The target is an ArsR family transcriptional regulator from Ilyobacter.

Target sequence: MIIDDFQIKVFKALGHPVRFAIVKKLLEGERCVCQLQEDVDFSQSNLSQHLKILKNSGVLSSEKKGLNVHYKIKRDEIIEVIRLVESFVKKDILEMAEGMK

Starting antibody Fv, numbered sequentially along each chain: VH: QVQLQESGPGLVKPSETLSLTCTVSGGSYSFLYFDWGWIRQPPGKGLEWIGSIYHGGKTYYNPSLKSRVTISVDTSKNQFSLKMNSMTAADTAVYYCARVNEDFILGPGILFISYFDYWGQGTLVTVSS VL: QSALTQPPSVSGAPGQRVAISCTGSSANDLGLSAVHWYQQLPRTAPKLLIYGINKRPSGVPDRFSGSQSGTSASLVITGLQPEDEADYFCQSYDLSRNIHVFGTGTKVTVL

Modelled complex:
């Protein structure tokens, strides 16, 4: 197993609509599984399987706090990757909007 | 839930520099992801955007204030700050910090979205001798 | 700096409908960016009321609605309540100058 395999695992974990939405929600603060399950965006998904994939890839970490398990983004570097991708996508969208003007 | 709180002096003498800090709290909030702004409101008047700071340290300022405004961040303290030089009586206002949120509406055309979703409670700054 | 133009005040009786206009001074004020609205109750900070033309944050009642066409936008309050008495500000973004632009503000009075 080489470092590329671990990097690919991270990108594959982020590269799913439900998992990306979970991560975006956690940018605003850690959540327990119950809080995520109450969200309309996640109520019809296999949330436990997605959280397992995100944790096993190293994108998320979890901690038991009282009776609940809380999830958060594991490292600041994950936040930086998400923000960098967002920044260039926004620049491309703005260029399209200005060209249409 | 994210919370913003302004701090700094309530009284500034004319020609001096205002220095305000906004502390962002609310659990394990991912401060590095979000963007931040300052807005002011003179008593009994409307809202005026002062400036914003974005990820990577890029700043945009109100052109009428640009020459005397600096906005900075301290990610280790979850804080961002406003410095405004050469204060005058016209700068007497309630100063708000806020979180910037950006997006797009994608349809037949493209509409840019940029708004302030969370605000501090505000701090009154009076410029008087 | 341009501001978005709003009427200084509007009024209505409880249960009635009021509308607040928000008009840009150029196509760049509202032609390429969505309008947002803030409610400011007396002696409090502004609070986000409507974003992205017509979207309500959690906790904002559905009697608040927004629309936008061309260089003009509107906030409508139906079923007017005494607690709606506040100042209302629209806001947009000028992409050509990279600035946030607030409206002049509207005081809503409940009669």
């Amino acid at each position: 197993m080489i470092i590329d395999d671990f990097q690919i695992k991270v990108f594959k974990a982020l590269g799913h609509p439900v998992r990306f939405a979970i991560v975006k929600k956690l940018l605003e603060g850690e959540r327990c599984v119950c809080q995520l399950q109450e969200d309309v965006d996640f109520s019809q998904s296999n949330l436990s399987q997605h959280l397992k994939i995100l944790k096993n890839s190293g994108v998320l970490s979890s901690e038991k706090k009282g009776l609940n398990v809380h999830y958060k983004i594991k490292r600041d570097e994950i936040i930086e990757v998400i923000r960098l991708v967002e920044s260039f996508v926004k620049k491309d969208i703005l260029e399209m909007a200005e060209g249409m003007k | 839930q994210v919370q913003l709180q302004e701090s700094g002096p309530g009284l500034v003498k004319p020609s001096e520099t205002l220095s305000l800090t906004c502390t962002v709290s609310g659990g394990s909030y991912s401060f590095l992801y979000f963007d931040w702004g300052w807005i002011r409101q003179p008593p009994g008047k409307g809202l005026e955007w002062i400036g914003s700071i974005y990820h990577g340290g890029k700043t945009y300022y109100n052109p009428s204030l640009k020459s005397r405004v600096t906005i900075s961040v301290d990610t280790s303290k979850n804080q961002f700050s406003l410095k405004m030089n050469s204060m005058t009586a016209a700068d007497t206002a309630v100063y708000y910090c806020a979180r910037v949120n950006e997006d797009f509406i994608l349809g037949p055309g493209i509409l840019f979205i940029s708004y302030f979703d969370y605000w501090g409670q505000g701090t009154l700054v009076t410029v008087s001798s | 700096q341009s501001a978005l133009t709003q009427p200084p005040s509007v009024s209505g009786a409880p249960g009635q409908r009021v509308a607040i206009s928000c008009t840009g001074s150029s196509a760049n004020d509202l032609g390429l960016s969505a309008v947002h609205w803030y409610q400011q109750l007396p002696r409090t900070a502004p609070k986000l009321l409507i974003y992205g033309i017509n979207k309500r944050p959690s906790g904002v009642p559905d009697r608040f609605s927004g629309s936008q066409s061309g260089t003009s936008a509107s906030l409508v309050i139906t079923g007017l309540q005494p607690e709606d008495e506040a100042d209302y500000f629209c806001q947009s973004y000028d992409l050509s100058r990279n600035i946030h632009v607030f409206g002049t503000g509207t005081k809503v009075t409940v009669l």

All structures and binding changes described here are computational predictions, and none has been checked by experiment.

What happens when heavy-chain L32F/D35N is combined with light-chain L95A? In the starting design, our first reference, heavy-chain L32 rests against target D76, heavy-chain D35 forms a salt bridge with target R83, and light-chain L95 grazes target L94. The mutant is predicted to diminish binding greatly, and it has no reliable modelled pose. Neutralizing the partner of R83 is a plausible cause, but the three mutations cannot be judged separately.

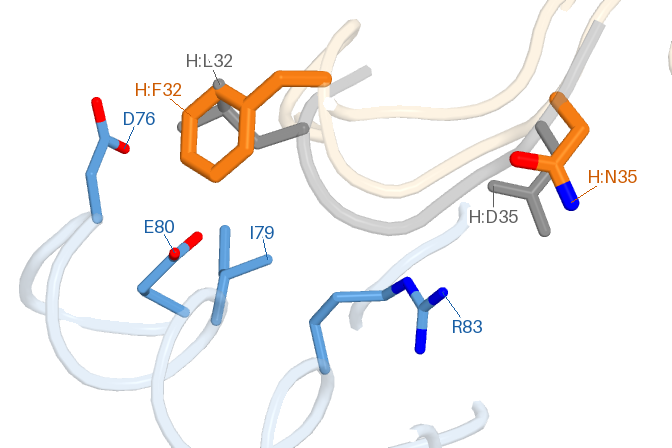
Heavy-chain L32F/D35N is shown with target D76, I79, E80 and R83, with old side chains gray, new ones orange and target residues blue. Only one of the repeated predictions is pictured each time, with dashes for its possible hydrogen bonds; some don't hold up in repeat predictions, and the text doesn't count them.

How does heavy-chain H55P/I110L fare together with light-chain S96R? The histidine hydrogen-bonds to target E80 and lies against E80 and R83, the isoleucine touches target I93, M96, A97 and M100, and the serine has no lasting contact. This combination is predicted to boost binding and becomes the reference.

The proline keeps target R83, the leucine keeps target I93, and the arginine brushes target L94. The pose also shifts: heavy-chain Y29 settles against target L27 and I73 and hydrogen-bonds to the I73 backbone, while heavy-chain S30 loses its backbone bond to target L27 and light-chain L32 leaves target K101. The new seating of Y29 may explain the gain, though no single mutation can be credited.

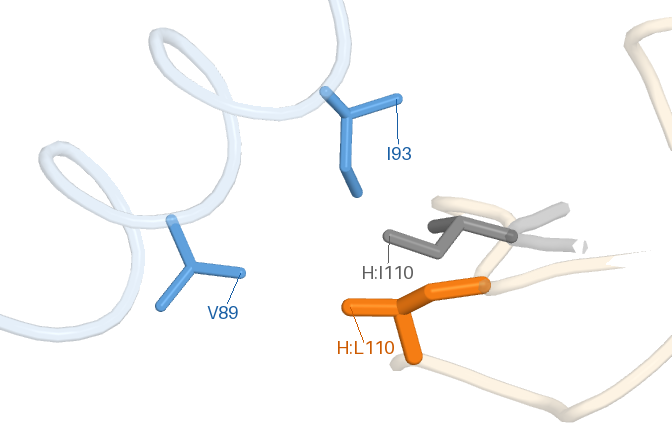
Heavy-chain I110L is shown with target V89 and I93, with the old binder laid onto the new pose.

What does heavy-chain Y29R do? The tyrosine lies against target L27, I73 and I79 and bonds to the I73 backbone. Arginine is predicted to diminish binding. It trades those contacts for a salt bridge with target D76, and heavy-chain P55 loses target R83. Here an ion pair seems a poor exchange for a ring covering three hydrophobic side chains.

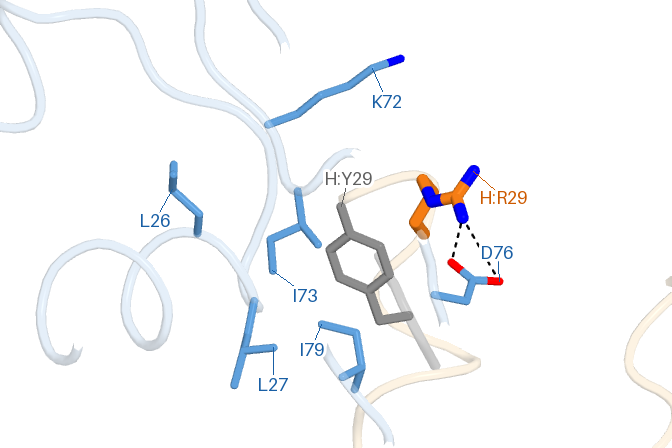
Heavy-chain Y29R is shown with target L26, L27, K72, I73, D76 and I79.

What follows from heavy-chain S28F? The serine only skims target L27, E28, G29 and E30. The prediction is diminished binding. Phenylalanine finds no stable partner, heavy-chain P55 loses target R83, and the salt bridge from heavy-chain E102 to target K90 disappears. A bulky ring beside this acidic stretch may unsettle the wider interface.

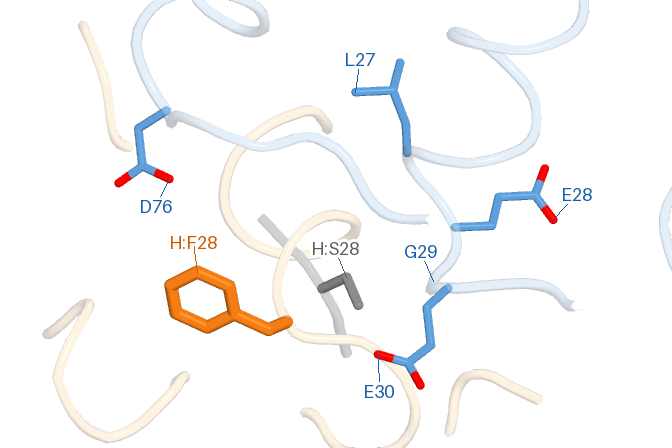
Heavy-chain S28F is shown with target L27, E28, G29, E30 and D76.

How does binding respond to heavy-chain F104W? This CDR-H3 phenylalanine sits on a target helix, touching E86, V89, K90 and I93. Tryptophan is predicted to diminish binding sharply. No dependable pose emerges, so its contacts are unknown, but the double ring may be too large for the site.

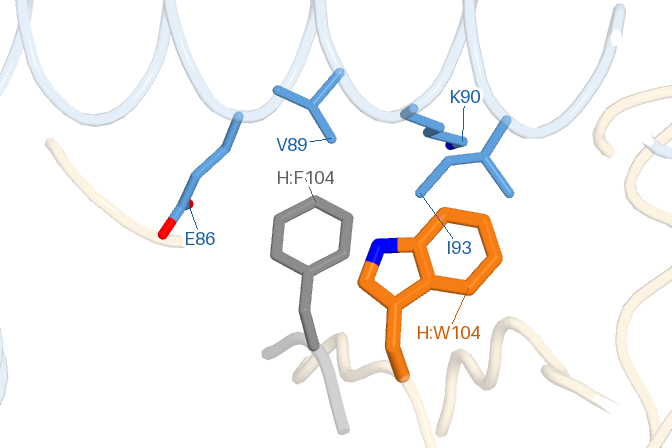
Heavy-chain F104W is shown with target E86, V89, K90 and I93.

What is the effect of heavy-chain F116L? This phenylalanine, also in CDR-H3, makes no persistent contact with the target. The mutation is predicted to boost binding and is carried forward into the reference. Leucine makes no persistent contact either, so the interface does not explain the gain. An indirect effect on the loop's shape is possible.

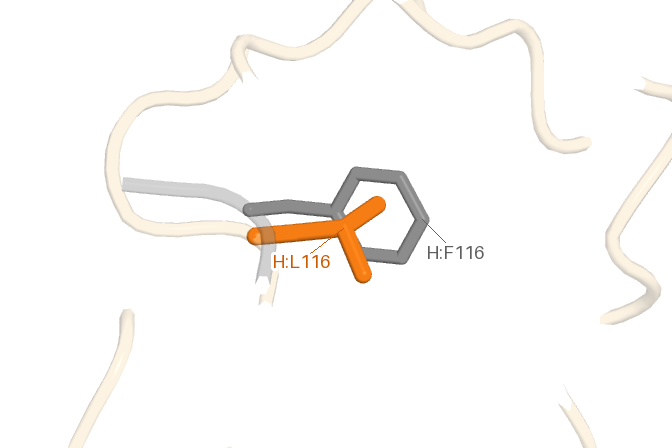
Heavy-chain F116L is shown, with no target residue near enough to draw.

What comes of heavy-chain Y33K? This CDR-H1 tyrosine touches target L27, I79, R83 and E86, hydrogen-bonds to E86, and makes a backbone hydrogen bond with R83. Lysine is predicted to diminish binding. It retains only the L27 contact and the backbone bond, and heavy-chain Y29 loses target L27 and I73. Heavy-chain S28, S30 and L32 gain contacts with target E30, D76 and E80, respectively, but these apparently cannot replace the ring's broad packing.

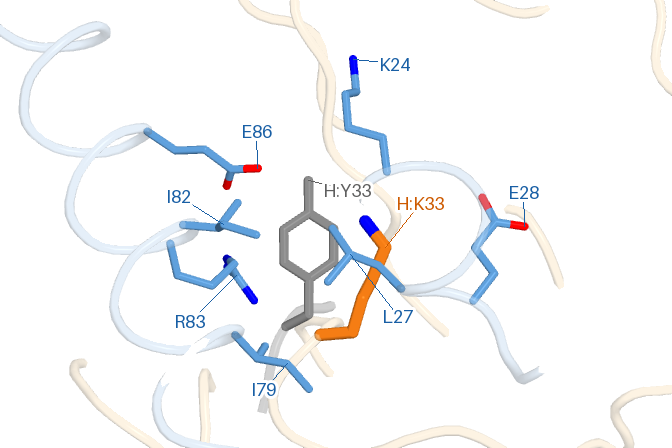
Heavy-chain Y33K is shown with target K24, L27, E28, I79, I82, R83 and E86.

How does heavy-chain F112E compare with the reference? The phenylalanine, in CDR-H3, leans on target K90. Binding is predicted to diminish greatly, and the mutant cannot be placed with confidence. Although glutamate could in principle pair with lysine, this position may need a nonpolar surface against the lysine's hydrocarbon stem.

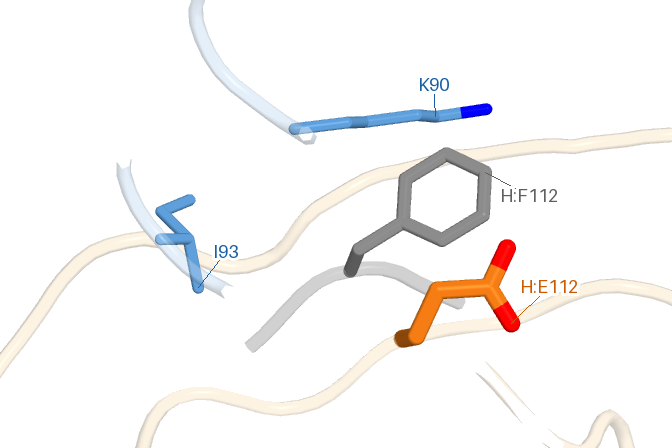
Heavy-chain F112E is shown with target K90 and I93.

What does reversing a charge with light-chain R96E do? The CDR-L3 arginine touches target L94 and K101, close to the latter's positive charge. The reversal is predicted to diminish binding severely. Glutamate keeps L94 and forms a salt bridge with K101, but it also sits near target E98. Repulsion there may outweigh the new pair, so a charge is best judged against all its neighbors.

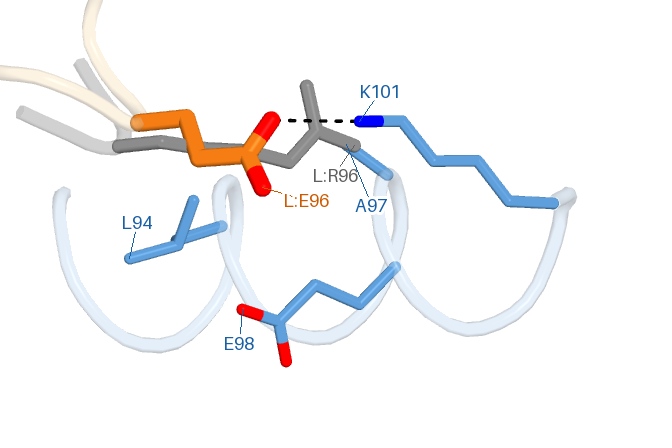
Light-chain R96E is shown with target L94, A97, E98 and K101.

What results from heavy-chain Y29R/I105E/L111I? The tyrosine holds target L27, I73 and I79, while in CDR-H3, I105 has no regular partner and L111 grazes target I93. Together the mutations are predicted to diminish binding greatly. The arginine bonds to the target I73 backbone, pairs with D76 and touches I79, and neither of the other new residues holds a contact. Heavy-chain F34 gains target E28 and light-chain L32 gains target I93, but heavy-chain Y33 loses target I79. Removing the ring may contribute, though the contacts do not account for so large a drop.

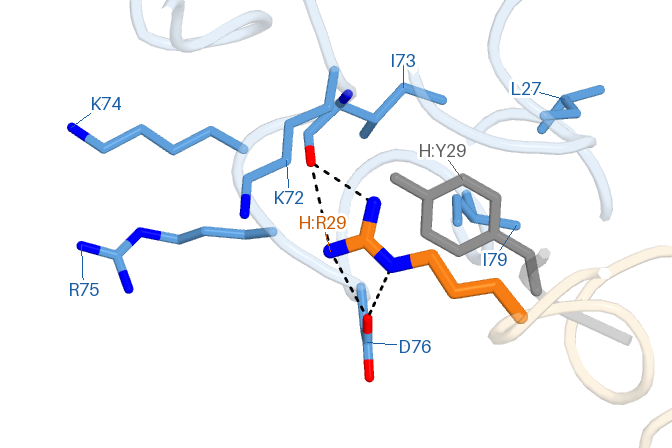
Heavy-chain Y29R is shown with target L27, K72, I73, K74, R75, D76 and I79.

And what of heavy-chain Y29R/G56K/L106V? Of the original residues, only the tyrosine steadily engages the target, at L27, I73 and I79. This mutant is also predicted to diminish binding greatly. The arginine pairs with target D76 and bonds to the K74 backbone, the lysine brushes target E80, and the valine finds no lasting partner. Heavy-chain L32 and P55 lose target I79 and R83, respectively, while other contacts form at target R83 and E86. Poorer coverage of the hydrophobic patch may matter, but the individual effects are unresolved.

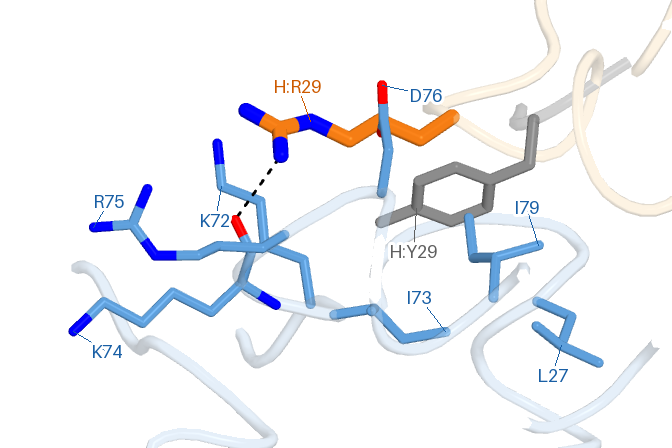
Heavy-chain Y29R appears beside target L27, K72, I73, K74, R75, D76 and I79.

How does heavy-chain Y29R/V100I behave alongside light-chain D29S? Again the tyrosine starts on target L27, I73 and I79, and the other two residues lack stable contacts. Predicted binding is essentially unchanged, and the reference stays. The isoleucine and serine remain unengaged, while the arginine contacts target I73, D76 and I79 just as in heavy-chain Y29R/I105E/L111I. Since matching contacts accompany very different outcomes, the companion mutations probably act indirectly, here perhaps offsetting the cost of arginine.

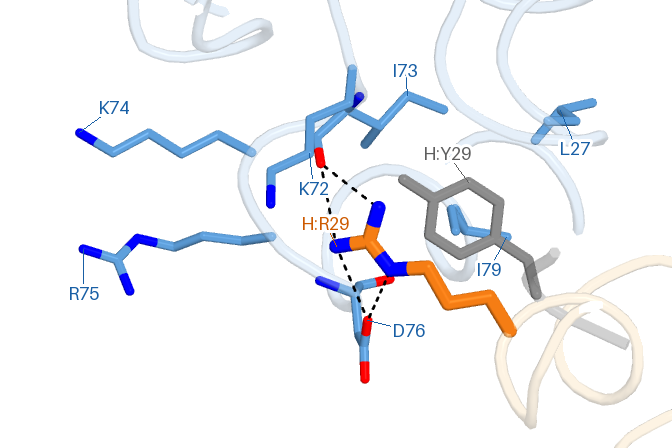
Heavy-chain Y29R is drawn with target L27, K72, I73, K74, R75, D76 and I79.

What happens with heavy-chain Y33D/D103P plus light-chain L95M? The tyrosine spans target L27, I79, R83 and E86, heavy-chain D103 forms a salt bridge with target K24, and the leucine now lies against target K90, I93 and L94. The set is predicted to diminish binding steeply, with no trustworthy pose. Losing the ring, breaking the salt bridge and constraining CDR-H3 with proline could each contribute.

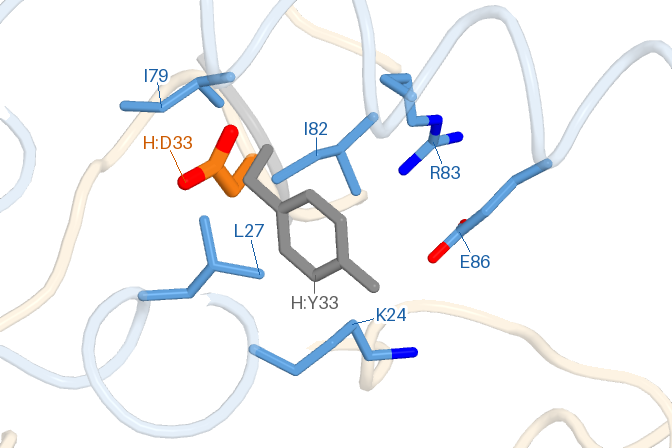
Heavy-chain Y33D is shown with target K24, L27, I79, I82, R83 and E86, with the mutant laid onto the reference pose.

What does heavy-chain F104N change? The phenylalanine covers target E86, V89, K90 and I93. Greatly diminished binding is predicted. Asparagine reaches only V89, and heavy-chain P55 loses target R83. Taken with the tryptophan mutant, this suggests that the site needs a hydrophobic group of about phenylalanine's size.

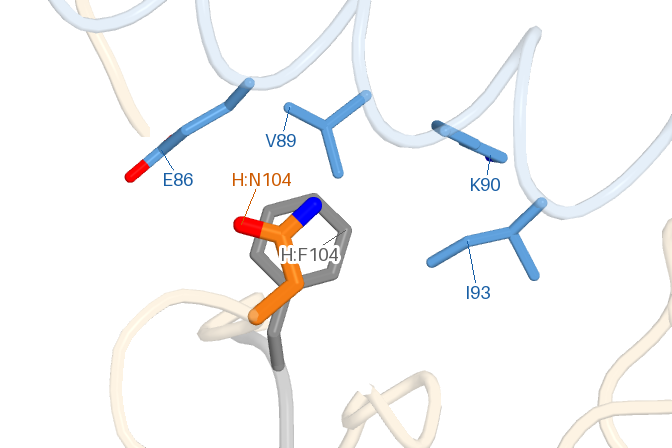
Heavy-chain F104N is shown with target E86, V89, K90 and I93.

How does heavy-chain Y33M fare? The tyrosine contacts target L27, I79, R83 and E86, with hydrogen bonds to the last two. Methionine is predicted to diminish binding strongly. Like lysine, it keeps only L27 and the backbone bond with R83, and heavy-chain Y29 again loses target L27 and I73. Hydrophobicity alone seems insufficient: the ring and its hydroxyl probably both engage the target and help position CDR-H1.

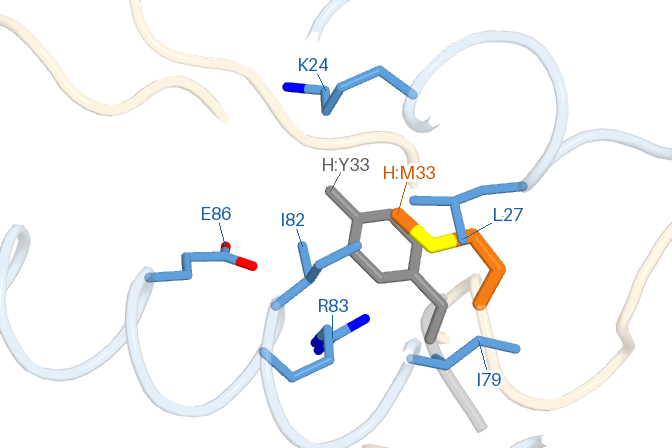
Heavy-chain Y33M is shown with target K24, L27, I79, I82, R83 and E86.

The best design overall carries heavy-chain H55P/I110L/F116L and light-chain S96R. These mutations are predicted to boost binding greatly over the start, and the modelled interface is moderately confident.

Final sequence: VH: QVQLQESGPGLVKPSETLSLTCTVSGGSYSFLYFDWGWIRQPPGKGLEWIGSIYPGGKTYYNPSLKSRVTISVDTSKNQFSLKMNSMTAADTAVYYCARVNEDFILGPGLLFISYLDYWGQGTLVTVSS VL: QSALTQPPSVSGAPGQRVAISCTGSSANDLGLSAVHWYQQLPRTAPKLLIYGINKRPSGVPDRFSGSQSGTSASLVITGLQPEDEADYFCQSYDLRRNIHVFGTGTKVTVL

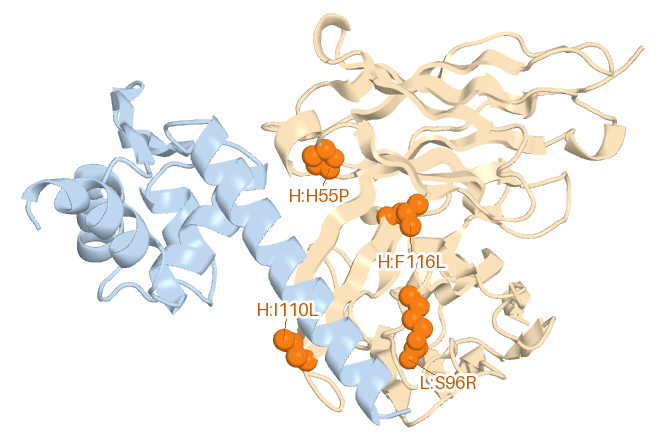
The whole final complex is shown with the target pale blue, the binder pale orange and the side chains that differ from the start as orange spheres.

For this target, the predictions favor well-fitted aromatic side chains: tyrosine at heavy-chain 29 against target L27, I73 and I79, tyrosine at heavy-chain 33 reaching from target L27 to E86, and phenylalanines at heavy-chain 104 and 112 on the helix around target K90. Leucines at heavy-chain 110 and light-chain 95 extend the nonpolar cover to target I93 and L94. Acidic heavy-chain D35, E102 and D103 pair with the target's basic R83, K90 and K24, although none is tested alone.

The predictions also prefer leucine to phenylalanine at heavy-chain 116, and support keeping heavy-chain P55 and L110 with light-chain R96 as a set. They argue against replacing the two tyrosines with flexible or charged side chains, making heavy-chain 104 larger or small and polar, adding a bulky ring at heavy-chain 28, and placing glutamate at heavy-chain 112 or light-chain 96. A new salt bridge is not in itself a sign of better predicted binding, especially where it costs packing or lands beside a like charge.